Substitutions in an antibody Fv against a ComEA family DNA-binding protein

The target, a ComEA family protein from Oscillospiraceae (possibly a single domain): MIIGYNAFFVPDASGYQYFAASQAEIAVDSGADKTESPAIGVVNINTASEEELDTLPGIGPAIAAEIIAYREENGPFRSPEEIMSVNRIGEKTFEKMKAYITV

The starting Fv: VH: QVQLVQSGAEVKKPGSSVKVSCKASGGSIEYYHIGWVRQAPGQGLEWVGSVLPVVNLANYARKFQGRVTITADKSSNIAYMELTSLRFEDTAVYYCARIDNDDDDSDDSSNKYGMDVWGQGTTVTVSS VL: QSALTQPPSASGSPGQSVTISCTGTYNEVGNDNGISWYQQHAGKVPKLMIFEVSERASGVPDRFSGSKSGNTASLTVSGLQAEDEADYYCSSRLRRTMVFVFGGGTKLTVL

Predicted structure:
């Protein structure tokens, strides 16, 4: 599910340009037994629900909603690092989650 | 400590372009937004736009969209702002500044969403 | 033209308090946008004083404080000192963006 779309459709963004949407796929890690539990539970930030995003370290419901709002307004993330364009996500928060996310 | 050093003053004719550089030392800008702010003589501060260097993702104030390009070269630790079709009213000091977008304040040094490090400014004069 | 309205000037005597207002719309100030304040001495670069409405930047004395009520943010400078004489700018980060808007600036004079 798509949660909170109506709350995020207010057109208020100005003065920035979007990158073209890129195809994001969940990296399937089912055959890699050497990865630890956090690495096995990789979250695709382009497709994850608010609940799934809320499981990420450093991410609660408010920031998870910001991730969804960003991708709805700007299109899919082109790389995991683009998540630092999301409100409230910078270097320290990214470092906590980077092992657990994919595009 | 991160420091931002900008390129030198420029004198340009109307209709030309200028590209200002902003080189960081003492730390990487890769994961920080780099903003650009200008100040015309005797006037206040005005937002131009910003870039996230790690992905070269930029945004621009509506006033400058179509005339400004903001980029970064994360390997050299330099951000750039290019303004085209220069007009007399583009005469200003152009500053770059670092912006921390992080809500994490675990080390008490976060200046969340503040422009906490500023370049020295680059004077651009548009004159015929 | 500035997006946020500040008084063009303010003044106070040493030891007094002065409050500088910064007024905008709901989408500029009244919502959950972070508000920052910058000090600029004549001929110098701006310096971050307050971020996130009320948080002091590192090294800023506690006589500088920020607040917000409705669509107005405020910077209060208590215990005025001569070195506080400068221009002061408020700034808002527009929600869900890295777009900032600035106030027109307030020239603070210490009498």
């Amino acid at each position: 599910m798509i949660i909170g779309y109506n709350a995020f459709f207010v057109p208020d963004a100005s003065g920035y340009q979007y990158f073209a949407a890129s195809q994001a796929e969940i990296a399937v890690d089912s055959g890699a037994d050497k990865t630890e539990s956090p690495a096995i539970g990789v979250v695709n930030i382009n497709t994850a629900s608010e609940e799934e995003l809320d499981t990420l370290p450093g991410i609660g419901p408010a920031i998870a909603a910001e991730i969804i709002a960003y991708r709805e307004e700007n299109g899919p993330f082109r790389s995991p690092e683009e998540i630092m364009s999301v409100n409230r996500i910078g270097e320290k928060t990214f470092e906590k989650m980077k092992a657990y996310i994919t595009v | 400590q991160v420091q931002l050093v900008q390129s030198g003053a420029e004198v340009k004719k109307p209709g030309s372009s200028v590209k200002v550089s902003c080189k960081a030392s003492g730390g990487s800008i890769e994961y920080y937004h780099i903003g650009w702010v200008r100040q015309a003589p005797g006037q206040g501060l005005e937002w131009v736009g910003s870039v996230l260097p790690v992905v070269n993702l930029a945004n621009y104030a509506r006033k400058f969209q179509g005339r400004v390009t903001i980029t970064a070269d994360k390997s050299s630790n330099i951000a750039y702002m290019e303004l085209t079709s220069l007009r007399f009213e583009d005469t200003a000091v152009y500053y770059c500044a670092r912006i921390d977008n992080d809500d994490d304040d675990s080390d008490d040094s976060s200046n969340k969403y503040g422009m906490d490090v500023w370049g020295q400014g680059t004077t651009v004069t548009v004159s015929s | 033209q500035s997006a946020l309205t500040q008084p063009p000037s303010a003044s106070g005597s040493p030891g007094q308090s002065v409050t500088i207002s910064c007024t905008g719309t709901y989408n500029e100030v009244g919502n959950d946008n972070g508000i920052s304040w910058y000090q600029q001495h004549a001929g110098k670069v701006p310096k971050l004083m307050i971020f996130e409405v009320s948080e002091r930047a590192s090294g800023v004395p506690d006589r500088f404080s920020g607040s917000k009520s409705g669509n107005t943010a405020s910077l209060t400078v208590s215990g005025l000192q001569a070195e506080d004489e400068a221009d002061y700018y408020c700034s808002s980060r527009l929600r869900r963006t890295m777009v900032f808007v600035f106030g027109g600036g307030t020239k603070l004079t210490v009498l």

Numbering is sequential along each chain. All structures and binding effects here are computed, and would need confirming by experiment.

The site centered on a helix–loop–helix stretch of the target, from Glu81 to Phe94. Heavy CDR-H1 and CDR-H2 covered its helical parts, CDR-H3 followed the connecting loop, and light CDR-L3 reached target Asn87 and Glu66.

1. The first variant combined heavy Y32E, heavy N59L and light T97F. Heavy Tyr32 had hydrogen-bonded to target Glu91, heavy Asn59 had grazed target Gln17, and light Thr97 had no stable contact. The variant was predicted to associate far less readily than the starting design. No reliable pose emerged. Placing a carboxylate beside Glu91 may have caused repulsion, though that substitution was not tested alone.

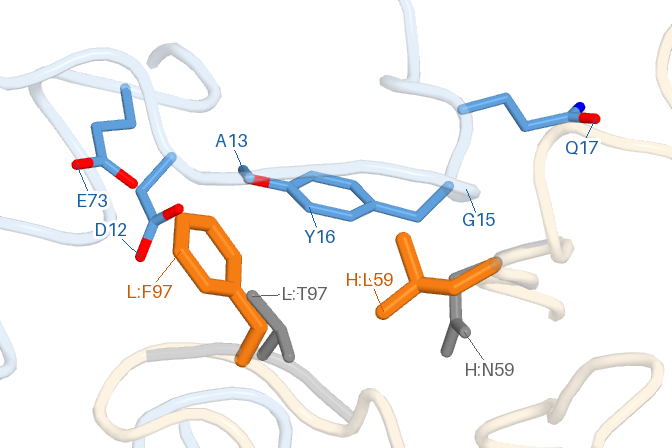
Light T97F and heavy N59L overlaid on the earlier pose near target Tyr16, Gln17 and Glu73, with old side chains gray, new ones orange and target residues blue. In every panel, a dashed line is a polar contact in that particular model; only those that persist from model to model count as bonds in the text.

2. Heavy Y113K replaced a tyrosine that hydrogen-bonded to the backbone of target Arg88. In the model, this binder performed about like the current lead, still the starting design, and was not kept. The lysine found no lasting partner and the pose shifted, trading some CDR-H2 packing for contacts elsewhere. The tyrosine's bond was apparently dispensable.

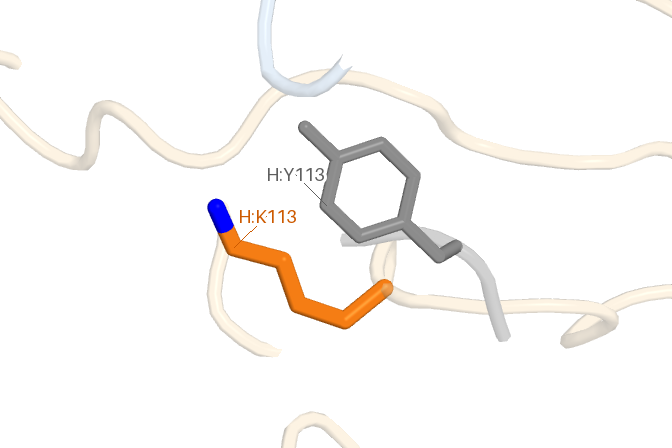
Heavy Y113K, with the old binder overlaid on the new pose and no target residue near enough to draw.

3. Heavy Y31F, N101S and S110V came together. Tyr31 had rested against target Met84, Glu91 and Phe94, Asn101 had bonded to the backbone of target Met84, Val86 and Ile89, and Ser110 had brushed target Lys92. Computed binding decreased. The complex could not be placed with confidence. One plausible cause was that serine is too short to replace the asparagine's bonding network.

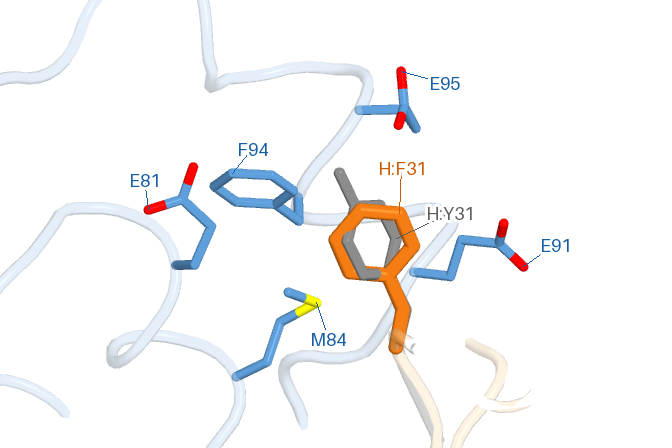
Heavy Y31F overlaid on the earlier pose near target Met84, Glu91 and Phe94.

4. Heavy Y113K, again removing the bond to target Arg88, was paired with light G34D, at a position without steady contact. The pair appeared favorable to predicted binding and became the current lead. In a shifted pose, heavy Lys113 lay against Arg88 despite their like charges, while light Asp34 just reached target Asn87. Since Y113K alone had been neutral, Asp34 seemed to make the difference, perhaps by offsetting nearby positive charge.

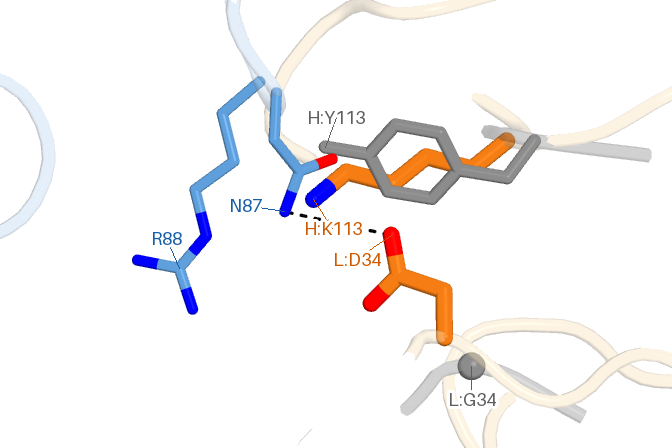
Heavy Y113K and light G34D beside target Asn87 and Arg88.

5. Next came heavy Y31K, L52I and S109G. Tyr31 had covered target Met84, Glu91 and Phe94, Leu52 had also touched Met84, and Ser109 had no regular partner. The variant was expected to associate far less readily than the current lead. It had no dependable pose. Disturbing two contacts with Met84 at once may have undermined this hydrophobic patch.

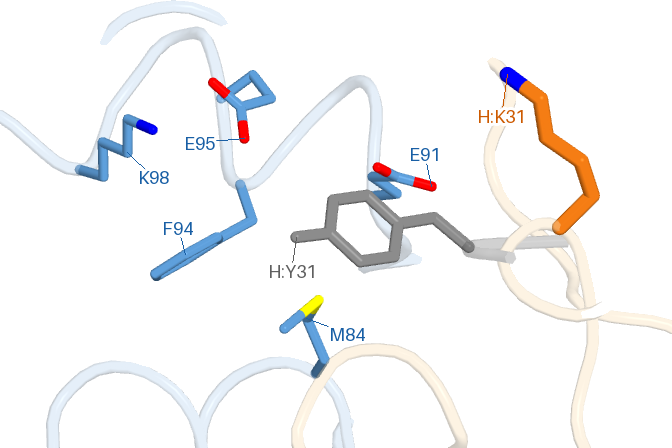
Heavy Y31K near target Met84, Glu91, Phe94, Glu95 and Lys98.

6. Light T97K altered a threonine that made no consistent contact. The binder bearing it outperformed the current lead in the prediction and replaced it. Lys97 only skimmed target Glu73 and Asn74. As the pose moved, heavy Val55 regained target Glu81, while light Arg96 lost a salt bridge to Glu73. These contacts did not clearly explain the gain, although a positive charge should suit this acidic helix.

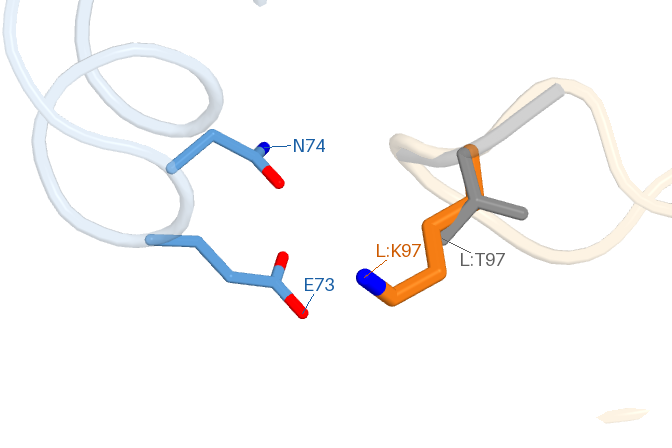
Light T97K beside target Glu73 and Asn74.

7. Heavy Y32K, N101S and D103N were combined. Tyr32 had bonded to target Glu91, Asn101 to the target backbone between Met84 and Ile89, and Asp103 had formed a salt bridge and a backbone bond with target Arg88. The modelled change in binding was a decrease. Lys32 made a salt bridge with Glu91, but Ser101 and Asn103 were left with only glancing contacts. The new ion pair probably could not repay the lost hold on the loop.

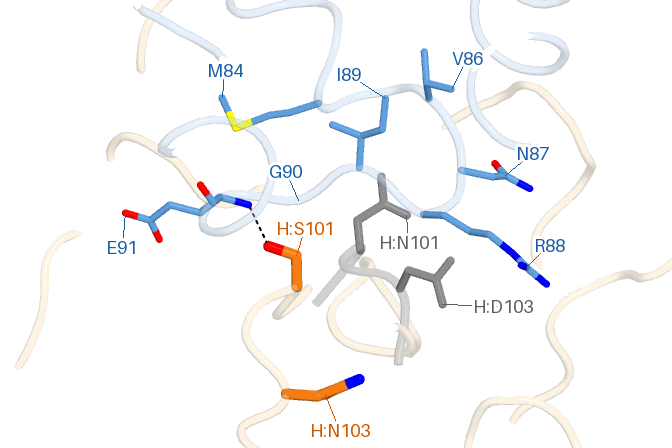
Heavy N101S and D103N along the target segment from Met84 to Glu91.

8. Heavy N101F and D103W put aromatic rings in place of the asparagine that bonded to the target loop and the aspartate paired with target Arg88. This seemed unfavorable to computed binding. The pose shifted, with Phe101 against target Ser85 and Trp103 against Arg88. Position 101 kept only its main-chain bond to Arg88, suggesting that packing was a poor replacement for the amide's hydrogen bonds.

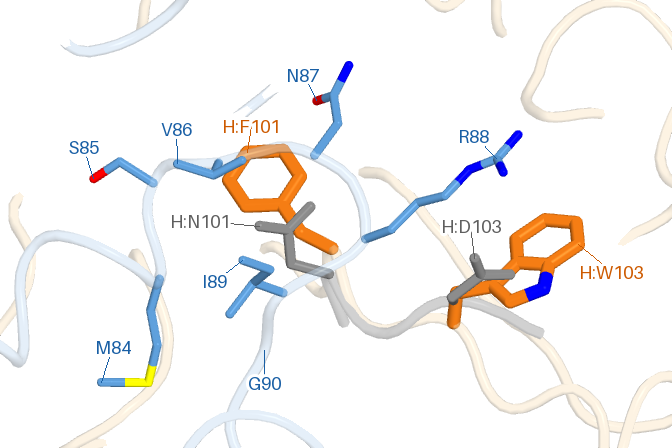
Heavy N101F and D103W along the target segment from Met84 to Gly90.

9. Heavy N101H was joined by light R93F and R95K. Heavy Asn101 had held the target loop's backbone, light Arg93 had hydrogen-bonded to target Asn87, and light Arg95 had paired with target Glu66. Predicted association was far weaker than for the current lead. The binding geometry was too uncertain to interpret. Changing two polar anchors on the same loop was a likely cause.

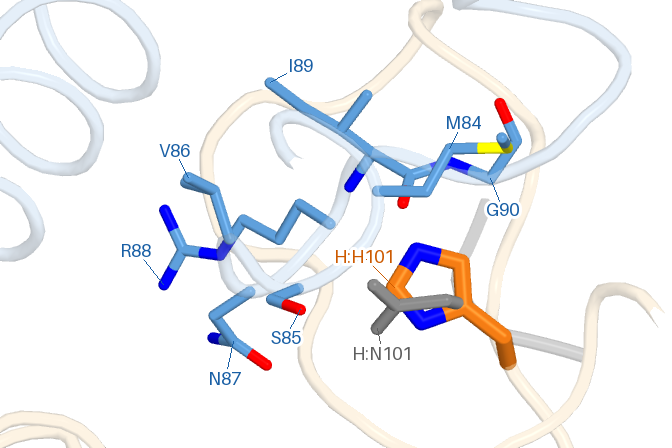
Heavy N101H beside the target segment from Met84 to Gly90.

10. Heavy Y31W and N111W enlarged the tyrosine lying over target Met84, Glu91 and Phe94 and an asparagine at the edge of target Lys92. This binder was computed to underperform the current lead by a wide margin. In an altered pose, Trp31 kept the tyrosine's partners and added target Glu81, while Trp111 made no steady contact. The contacts left the drop unexplained, and either bulky ring could have been responsible.

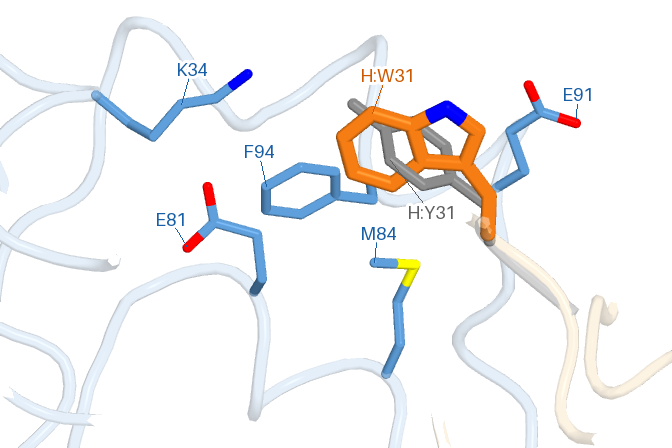
Heavy Y31W near target Glu81, Met84, Glu91 and Phe94, with the old binder overlaid on the new pose.

11. Heavy Y31R alone replaced the ring over target Met84, Glu91 and Phe94. Predicted binding fell. Arginine retained those neighbors and gained a salt bridge to target Glu95, but came close to the positive charge of target Lys98. That repulsion, or the loss of tyrosine's particular fit, may have outweighed the bridge.

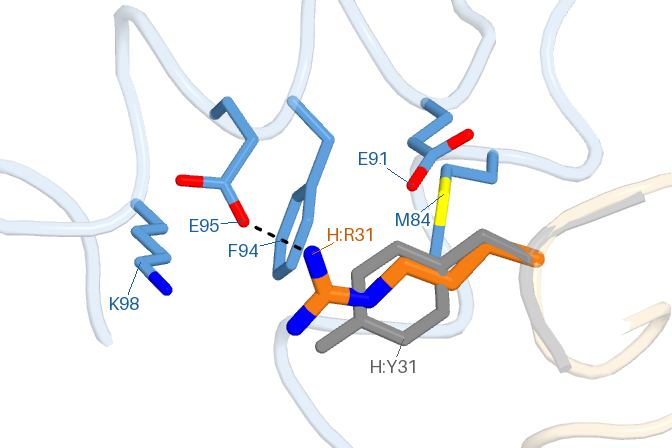
Heavy Y31R among target Met84, Glu91, Phe94, Glu95 and Lys98.

12. This variant carried heavy V55I, heavy D103Y and light R96N. Heavy Val55 had touched target Glu81, heavy Asp103 had paired with target Arg88, and light Arg96 had bridged to target Glu66 and contacted Ala69. The set appeared favorable to modelled binding and became the current lead. The pose shifted, and Ile55 spanned target Glu81 and Glu82, while Tyr103 scarcely met Arg88. Asn96 settled against target Ala69, Tyr70 and Glu73, hydrogen-bonding to Glu73 and, through its backbone, to Asn74. A closer fit to the helices may have outweighed the lost salt bridges, but no substitution could be credited individually.

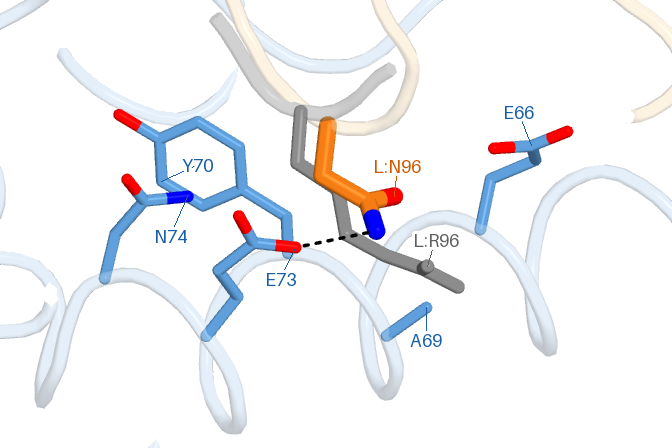
Light R96N near target Glu66, Ala69, Tyr70, Glu73 and Asn74, with the old binder overlaid on the new pose.

13. Light R95P removed an arginine that formed a salt bridge with target Glu66. The variant was predicted to associate about as readily as the current lead, which was retained. The pose moved, and proline made only slight contact with target Glu73. The bridge presumably contributed little, as is common for ion pairs exposed to water.

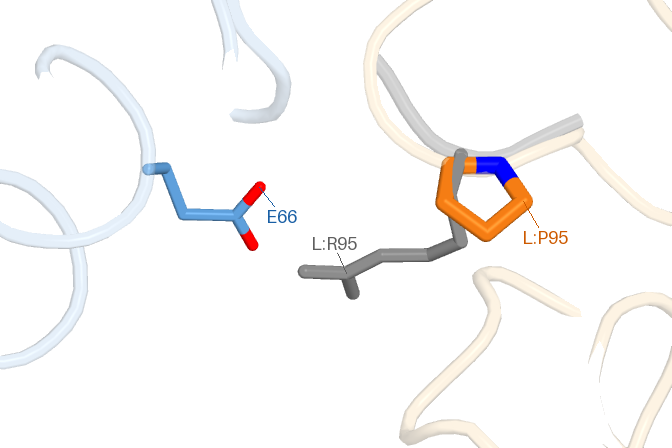
Light R95P near target Glu66.

14. Light R93N shortened an arginine that bonded to the backbone of target Ser85 and both bonded to and lay against target Asn87. In the prediction, this binder fell far short of the current lead. Asn93 hardly reached Asn87, and heavy His33 lost its bond to Ser85, while heavy Lys113 lost its hold on Asn87 and target Arg88. Arginine's long reach seemed to support a network involving both antibody chains.

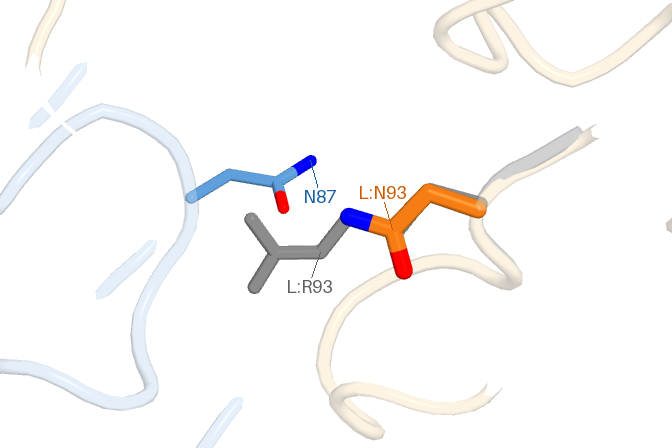
Light R93N near target Asn87, with the old binder overlaid on the new pose.

The best design overall was variant 12, carrying heavy V55I, D103Y and Y113K with light G34D, R96N and T97K. Its predicted binding was far better than the starting design's, and its interface was modelled with confidence.

Final sequence: VH: QVQLVQSGAEVKKPGSSVKVSCKASGGSIEYYHIGWVRQAPGQGLEWVGSVLPVINLANYARKFQGRVTITADKSSNIAYMELTSLRFEDTAVYYCARIDNDYDDSDDSSNKKGMDVWGQGTTVTVSS VL: QSALTQPPSASGSPGQSVTISCTGTYNEVGNDNDISWYQQHAGKVPKLMIFEVSERASGVPDRFSGSKSGNTASLTVSGLQAEDEADYYCSSRLRNKMVFVFGGGTKLTVL

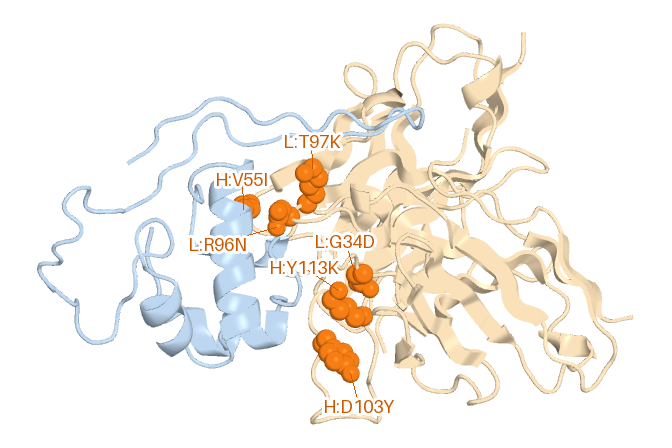
The final complex, with the target pale blue, the binder pale orange and side chains differing from the start as orange spheres.

The predictions favored polar anchors along the target loop. Light Arg93 engaged target Ser85 and Asn87, heavy Asn101 bonded to the backbone from Met84 to Ile89, and heavy Asp102, never varied, held Gly90 to Thr93. Every variant replacing Asn101 fared worse, although each carried other substitutions too. Over target Met84, Glu91 and Phe94, the predictions preferred tyrosine at heavy 31, with heavy Tyr32 bonding to Glu91 alongside.

At the edges, the favored design placed isoleucine at heavy 55 against target Glu81 and Glu82, and aspartate at light 34 together with lysine at heavy 113 near the loop. Target Glu73 received a hydrogen bond from light Asn96 and, in the final pose, a salt bridge from light Lys97. The predictions argued against shortening light Arg93, putting a positive charge at heavy 31, or giving up bonds to the loop's backbone for aromatic bulk or a new ion pair.